Student: The target is a DUF1573 domain-containing protein from unclassified Alistipes.

Target sequence: MKTVKIACSLLGIAGVCLGWPGCGNGAASASPEIETDTLIDLGKFPISRDTVFNVVYRNAGTEPLQIDRIETTCGCLSVVSLRPRPLAPGDTASVRLRVHPVVPGYFEQEADLIAEGYDLPVRISVKGFGQNK

Starting nanobody, numbered sequentially: QVQLVESGGGLVQAGGSLRLSCAASGSISSINEMGWYRQAPGKERELVAAIESDGSTEYADSVKGRFTISRDNAKNTVYLQMNSLKPEDTAVYYCNFNLLIQERFTFIIQRYWGKGTPVTVSS

The predicted pose of the binder on its target:
């Protein structure tokens, strides 16, 4: 079910939408119901080449789910592929990610999965230790 | 800008075959997925077949075993081999390319559609 944002302000009260369930306060936000590992530990990985991996997720909601945007916290974490079609309730899909850090050592970055119709993302943390090789 | 050029549609008898092709203009290295959709009169557009950059495929149940999607990465071209055609396969077939567009740290799917190529399967 898509989240509908109702544009209510404290000065423009129409139907008493302030802070109550079912009426919405115009600023209410939700994230999609997604089952996934929110922490991916790559262990030790080489910095001399890209490390590519999948993040598997399931639509735990009751409506079709479309992730249409992903935001990362650095250029060293990027998206290789993403399902471009709606995912039916109960079904699984994967996002393929790439890590390419420029320096060795501890690595921790985030990818925010943003679904159509939802204001809040699902955040995936990716960690590991980059090695000279 | 990406432009998609479809070809291969037409009139064919039931049991016959057609091969659709769709080429993207320009060189595109970020193609996430290519596919074929179809729309019969009075119906919604539906997925027929899709092929990802790694070669993985997905088919509508109604065409499994009869249709084969394939791609030529060097030409940025997707094909749909349609065998054992039935009158219910009559529709306008649309090529679809999905590109993964990166702008700084944001990754967005950009969708491109062809103009459509009619396929008519007569009894």
């Amino acid at each position: 079910m898509k989240t509908v944002k109702i544009a209510c302000s404290l000065l423009g009260i129409a139907g008493v939408c302030l802070g109550w369930p079912g009426c919405g306060n115009g600023a209410a936000s939700a994230s999609p119901e997604i089952e996934t590992d929110t922490l991916i530990d790559l262990g030790k990985f080489p910095i001399s080449r890209d490390t590519v991996f999948n993040v598997v997720y399931r639509n735990a909601g009751t409506e079709p789910l479309q992730i249409d945007r992903i935001e990362t916290t650095c250029g060293c974490l990027s998206v290789v592929s993403l399902r471009p079609r709606p995912l039916a309730p109960g079904d699984t899909a994967s996002v393929r990610l790439r890590v390419h850090p420029v320096v060795p050592g501890y690595f921790e970055q985030e990818a925010d999965l943003i679904a159509e119709g939802y204001d809040l993302p699902v955040r995936i943390s990716v960690k590991g230790f980059g090695q000279n090789k | 800008q990406v432009q998609l050029v479809e070809s291969g549609g037409g009139l064919v008898q039931a049991g016959g075959s057609l091969r659709l092709s769709c080429a993207a203009s320009g060189s595109i290295s970020s193609i996430n997925e290519m596919g074929w959709y179809r729309q019969a009169p009075g119906k919604e557009r539906e997925l027929v077949a899709a092929i990802e950059s790694d070669g993985s495929t997905e088919y509508a149940d109604s065409v499994k075993g009869r249709f084969t999607i394939s791609r030529d990465n060097a030409k940025n071209t997707v094909y749909l081999q349609m065998n054992s055609l039935k009158p219910e396969d009559t529709a306008v077939y649309y090529c679809n390319f999905n590109l993964l567009i990166q702008e700084r740290f944001t990754f967005i799917i950009q969708r491109y559609w062809g103009k459509g190529t009619p396929v008519t399967v007569s009894s």

Tutor: Every structure and outcome here comes from computation rather than measurement.

Student: What does Leu100Val + Ile109Glu do to the binder?

Tutor: It ranks far lower, with no reliable binding pose. In the parent sequence, these CDR3 residues cover hydrophobic target surface: Leu100 meets Val79 and Val80, and Ile109 meets Leu82 and Pro84. Shortening one and charging the other probably spoils that fit.

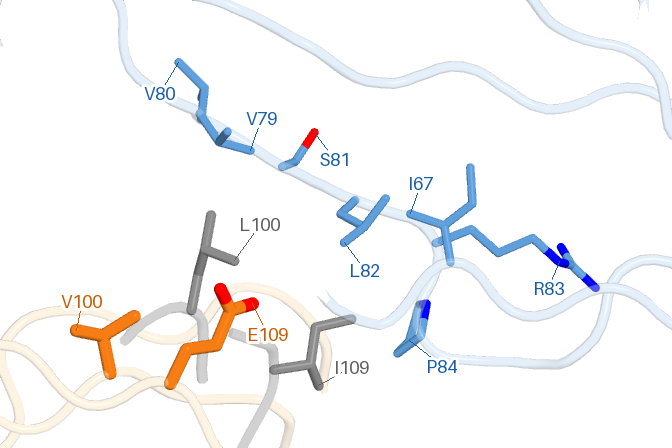
Leu100Val + Ile109Glu overlaid on the parent pose near target Val79, Leu82 and Pro84, with old side chains gray, new ones orange and target residues blue. In every panel, a dashed line is a polar contact in that particular model; the text counts only contacts that most of the models share.

Student: And Leu100Pro + Phe105Leu + Phe107Arg?

Tutor: These are expected to hurt badly, and the pose is again uncertain. The parent's Phe105 and Phe107 form backbone hydrogen bonds with target Thr72 and Ile70. Proline may distort CDR3, while arginine puts charge where a ring lay against target Val79.

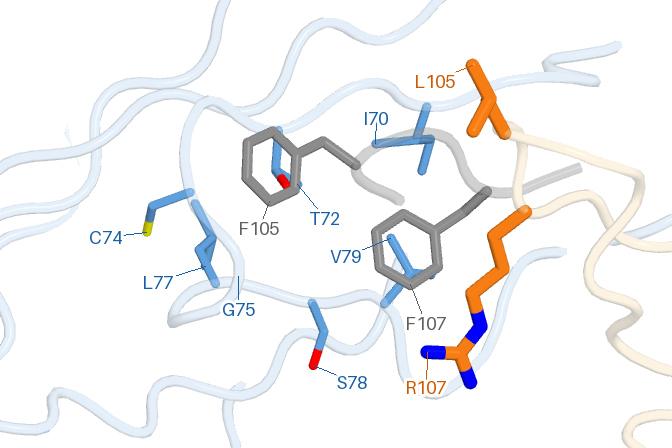
Phe105Leu + Phe107Arg overlaid on the parent pose near target Ile70, Thr72 and Val79.

Student: What about Ser30Asn + Glu58Asp + Ile108Tyr?

Tutor: The modelled interaction gets stronger, making this the parent sequence. Position 30 in CDR1 has no stable contact either way. Asp58 in CDR2 keeps the salt bridge to target Arg85 but loses the one to Arg83. Tyr108 rests on target Arg69, as isoleucine did. A ring may suit arginine's flat end better, but no mutation is isolated.

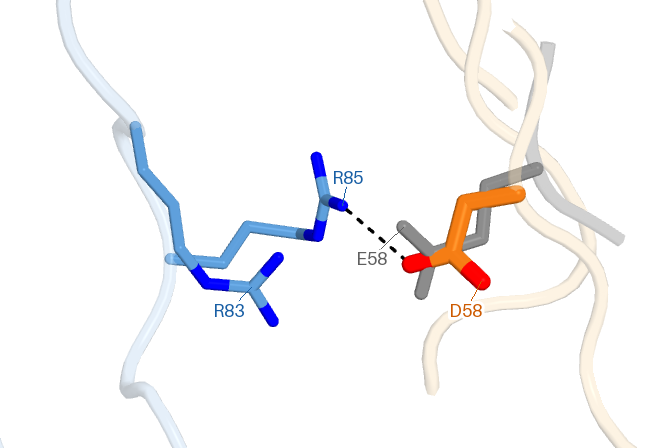
Glu58Asp beside target Arg83 and Arg85.

Student: How does Asp54Ser + Phe107Tyr fare?

Tutor: It ranks about level, so the parent stays. Neither residue at binder position 54 holds a lasting contact. Tyr107 keeps the backbone bond and the packing against target Thr72, Ser78 and Val79, suggesting room for a hydroxyl.

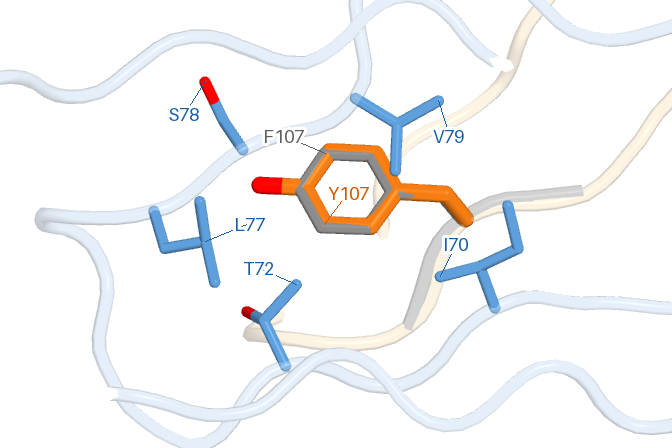
Phe107Tyr near target Thr72, Ser78 and Val79.

Student: Phe105Met + Phe107Leu + Tyr108Asp?

Tutor: The modelled interaction gets weaker. The backbone bonds at 105 and 107 survive, and Asp108 gains a salt bridge to target Arg69. But Leu107 stops packing on target Thr72 and Ser78, and binder Leu100 leaves Val79 and Val80. Removing three rings apparently costs more than the new contacts repay.

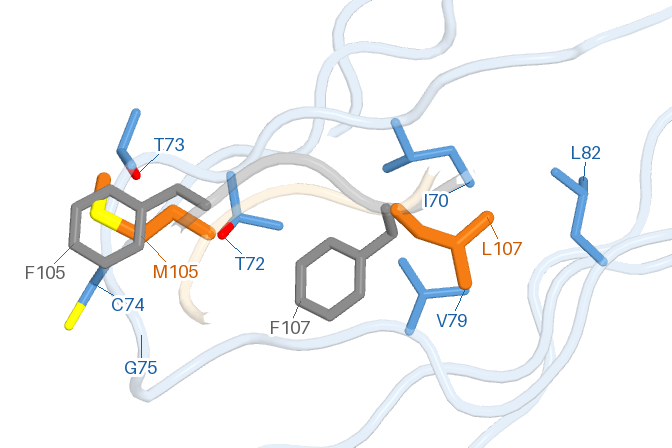
Phe105Met + Phe107Leu near target Thr72, Cys74 and Val79.

Student: What happens with Glu33Met + Ile109Val + Arg111Tyr?

Tutor: This candidate ranks much lower. Met33 in CDR1 cannot keep glutamate's salt bridge to target Arg85, and Val109 loses target Pro84, although Tyr111 still bonds to that proline's backbone. The missing charge pair is a plausible cause.

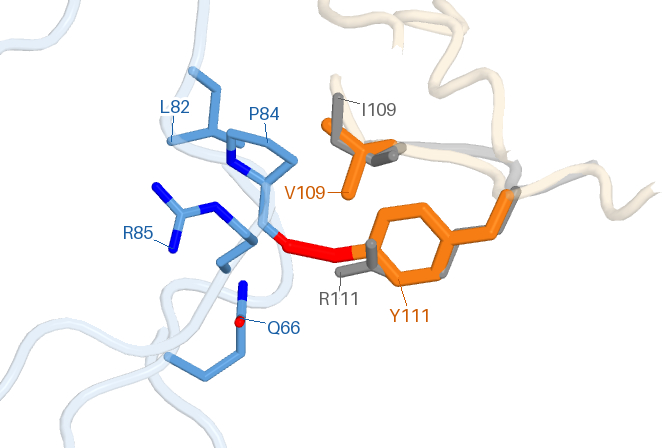
Ile109Val + Arg111Tyr near target Leu82 and Pro84.

Student: And Asn98Trp + Leu100Glu?

Tutor: They are expected to hurt. Trp98 in CDR3 retains contact with target Pro84, but Glu100 only grazes the stretch where leucine covered Val79, Val80 and Leu82. Binder Phe107 also loses some original packing. A carboxylate seems poorly suited to this hydrophobic patch.

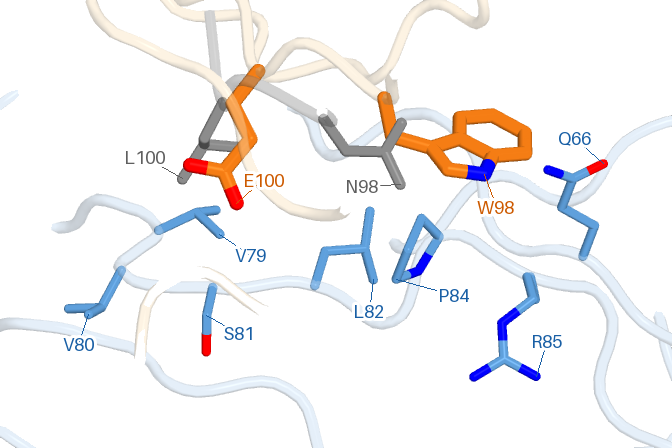
Asn98Trp + Leu100Glu near target Val79, Leu82 and Pro84.

Student: What about Asn98Leu + Phe105Leu?

Tutor: The pair ranks lower. Leu98 still meets target Pro84, and Leu105 keeps its backbone bond while shifting from target Gly75 toward Thr72 and Thr73. Binder framework residue Leu47 loses target Arg85. These small changes offer no clear explanation.

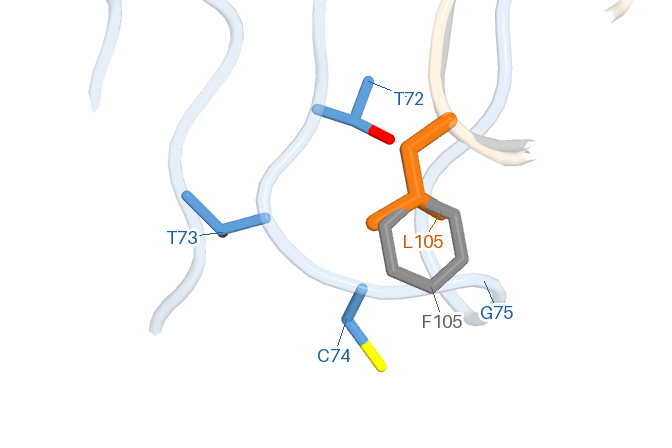
Phe105Leu beside target Thr72 through Gly75.

Student: Asp54Thr + Ile109Val?

Tutor: The ranking hardly moves, and neither is kept. Thr54 just brushes target Ser81 and Arg96, while Val109 preserves isoleucine's contacts with Leu82 and Pro84. Valine looks tolerable, which points toward Glu33Met or Arg111Tyr in the earlier large drop.

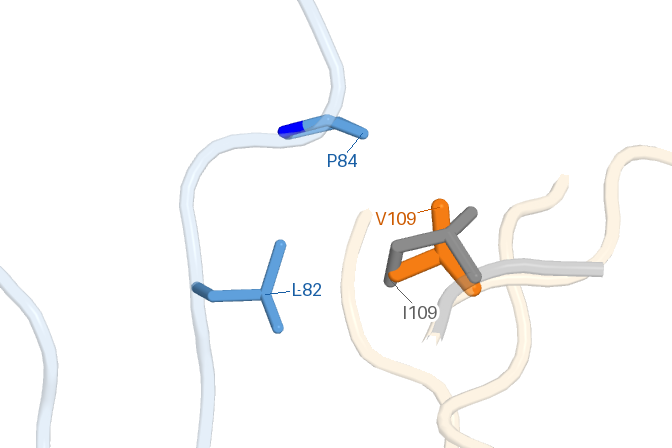
Ile109Val beside target Leu82 and Pro84.

Student: How about Leu100Ile + Thr106Arg + Tyr108Phe?

Tutor: The modelled interaction gets much weaker. Ile100 leaves target Val79 and Val80, touching Ser81 and Leu82. Phe108 stays on target Arg69, but Arg106 loses it and contacts only Glu71. Altered branching at 100 and a positive charge near Arg69 could both contribute.

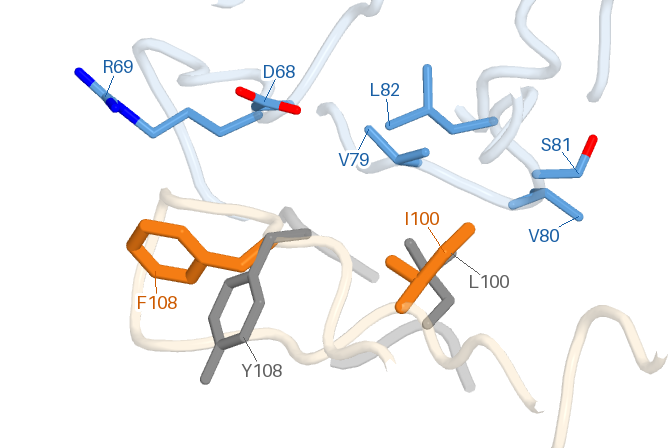
Leu100Ile + Tyr108Phe near target Arg69, Val79 and Leu82.

Student: What does Asn32Leu + Phe107Tyr do?

Tutor: It ranks higher and becomes the parent sequence. Leu32 in CDR1 trades a hydrogen bond to target Leu82's backbone for packing on Pro84, while keeping Ser81. Tyr107 retains phenylalanine's contacts, and binder Ile109 gains a backbone bond to target Asp68. Since Phe107Tyr appeared in a neutral candidate, leucine is the likelier contributor, though it is not tested alone.

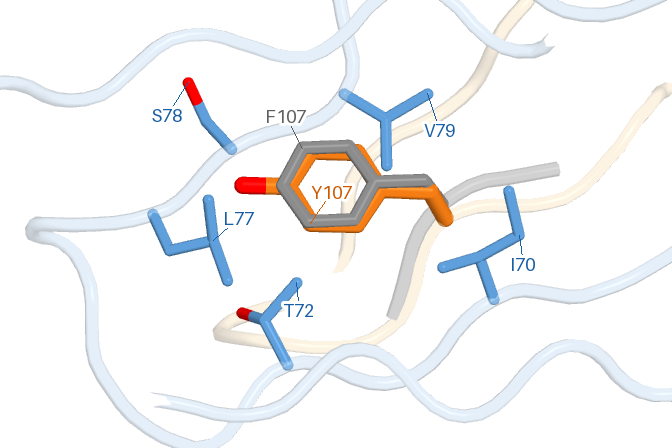
Phe107Tyr near target Ile70, Thr72 and Val79.

Student: And Leu32Phe + Glu33Arg?

Tutor: Expect these to hurt greatly. Phe32 loses target Ser81, and Arg33 replaces the salt bridge to target Arg85 with a nearby positive charge. Binder Leu47 and Asn98 also lose contacts, consistent with repulsion disturbing this region.

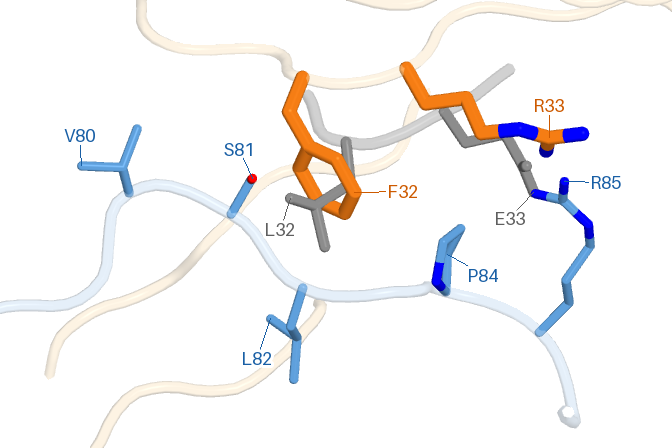
Leu32Phe + Glu33Arg near target Ser81, Pro84 and Arg85.

Student: Leu32Phe + Phe105Thr?

Tutor: This ranks lower. Phe32 now touches target Ser81, Leu82 and Pro84. Thr105 adds a hydrogen bond to target Thr72's backbone but loses Gly75. Either the bulk at 32 or the smaller side chain at 105 may be responsible.

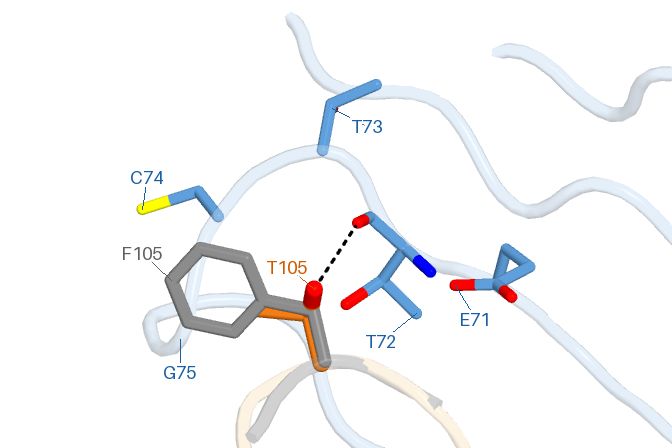
Phe105Thr near target Thr72, Cys74 and Gly75.

Student: What about Asp58Thr + Phe105Leu?

Tutor: The modelled interaction is essentially unchanged, so the parent stays. Thr58 replaces the salt bridge to target Arg85 with a hydrogen bond. Leu105 keeps its backbone bond and lies against target Thr72, Thr73 and Cys74. Both seem tolerated, casting suspicion on Asn98Leu in the earlier pairing.

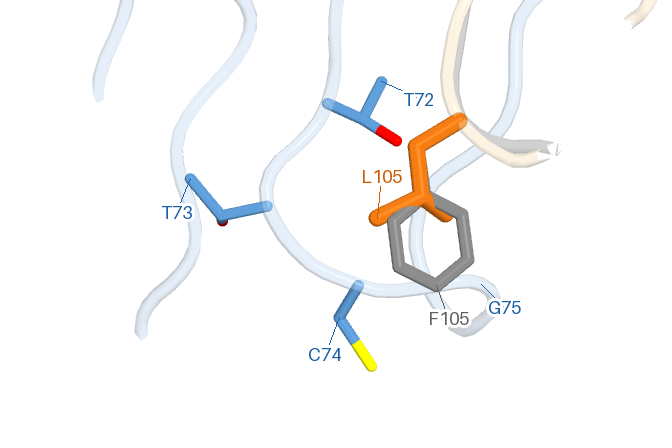
Phe105Leu near target Thr72, Thr73 and Cys74.

Student: How does Glu33Asp + Tyr108His + Arg111Leu do?

Tutor: It is expected to hurt. Asp33 keeps the salt bridge to target Arg85 but no longer packs against it. His108 only skims target Arg69, and Leu111 loses arginine's hydrogen bonds to target Gln66 and Pro84's backbone. Any of these losses could matter.

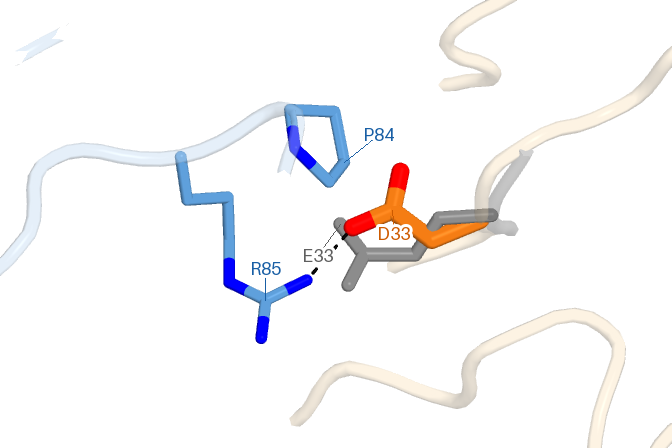
Glu33Asp beside target Pro84 and Arg85.

Student: Leu32Phe + Asp58Met + Tyr107Glu?

Tutor: That ranks far lower, without a dependable pose. It removes an acid facing target Arg85, enlarges binder residue 32 and puts charge where a ring covered target Val79. Their separate effects remain unresolved.

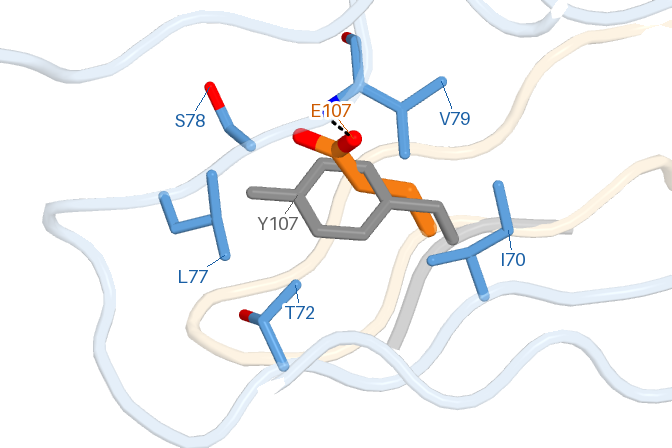
Tyr107Glu overlaid on the parent pose near target Thr72, Ser78 and Val79.

Student: And Leu32Trp + Tyr107Ile + Tyr108Asp?

Tutor: The modelled interaction gets far weaker. Trp32 keeps leucine's partners, and Asp108 forms a salt bridge with target Arg69. However, Ile107 loses target Thr72 and Ser78, and binder Leu100 loses Val79. As before, an aliphatic residue at 107 seems a poor substitute for a ring.

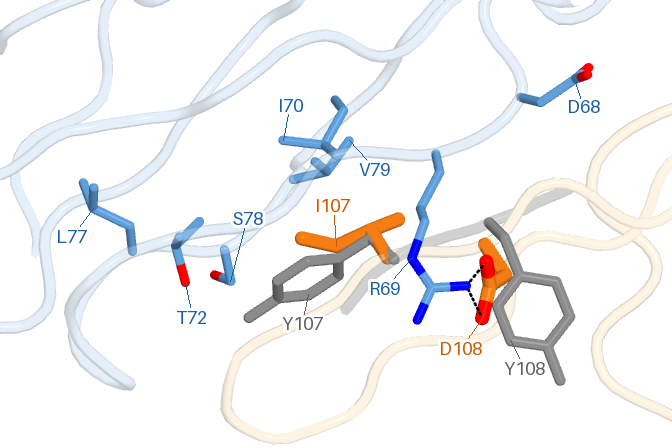
Tyr107Ile + Tyr108Asp near target Arg69, Thr72 and Val79.

Student: What about Leu32Asn + Tyr108Ile?

Tutor: Restoring these starting residues is expected to hurt a lot. Asn32 regains its bond to target Leu82's backbone but loses Pro84, while Ile108 still touches target Arg69. This supports Leu32 and Tyr108 as a pair without dividing the credit.

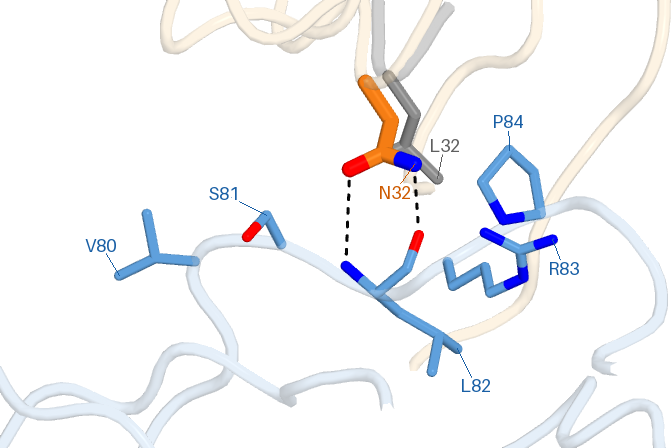
Leu32Asn near target Ser81, Leu82 and Pro84.

Student: Which design ranks highest overall?

Tutor: The one carrying Ser30Asn + Asn32Leu + Glu58Asp + Phe107Tyr + Ile108Tyr. It ranks far above the start, with a confidently predicted interface.

Its sequence is: QVQLVESGGGLVQAGGSLRLSCAASGSISNILEMGWYRQAPGKERELVAAIESDGSTDYADSVKGRFTISRDNAKNTVYLQMNSLKPEDTAVYYCNFNLLIQERFTYYIQRYWGKGTPVTVSS

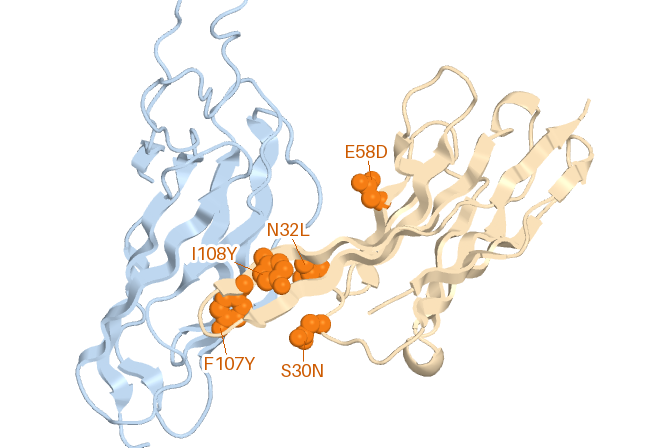
The final complex, with the target pale blue, the binder pale orange and side chains that differ from the start as orange spheres.

Student: What does this target want from a binder?

Tutor: The predictions favor a CDR3 whose backbone at 105, 107 and 109 pairs with target Thr72, Ile70 and Asp68. They favor phenylalanine or leucine at binder position 105, an aromatic ring at 107, and tyrosine at 108 against target Arg69. The target's hydrophobic stretch from Val79 to Pro84 suits binder leucines at 32 and 100, with isoleucine or valine at 109.

Target Arg85 is met by binder Glu33, Glu52 and Asp58, though threonine seems acceptable at 58. The best design also retains its own Asn98, Thr106 and Arg111, while position 54 looks permissive.

Since the mutations come in groups, the cautions are inferences: avoid charge at 100, 107 or 109, loss of the acid at 33, large rings at 32, and trading aromatic packing for a salt bridge at 108.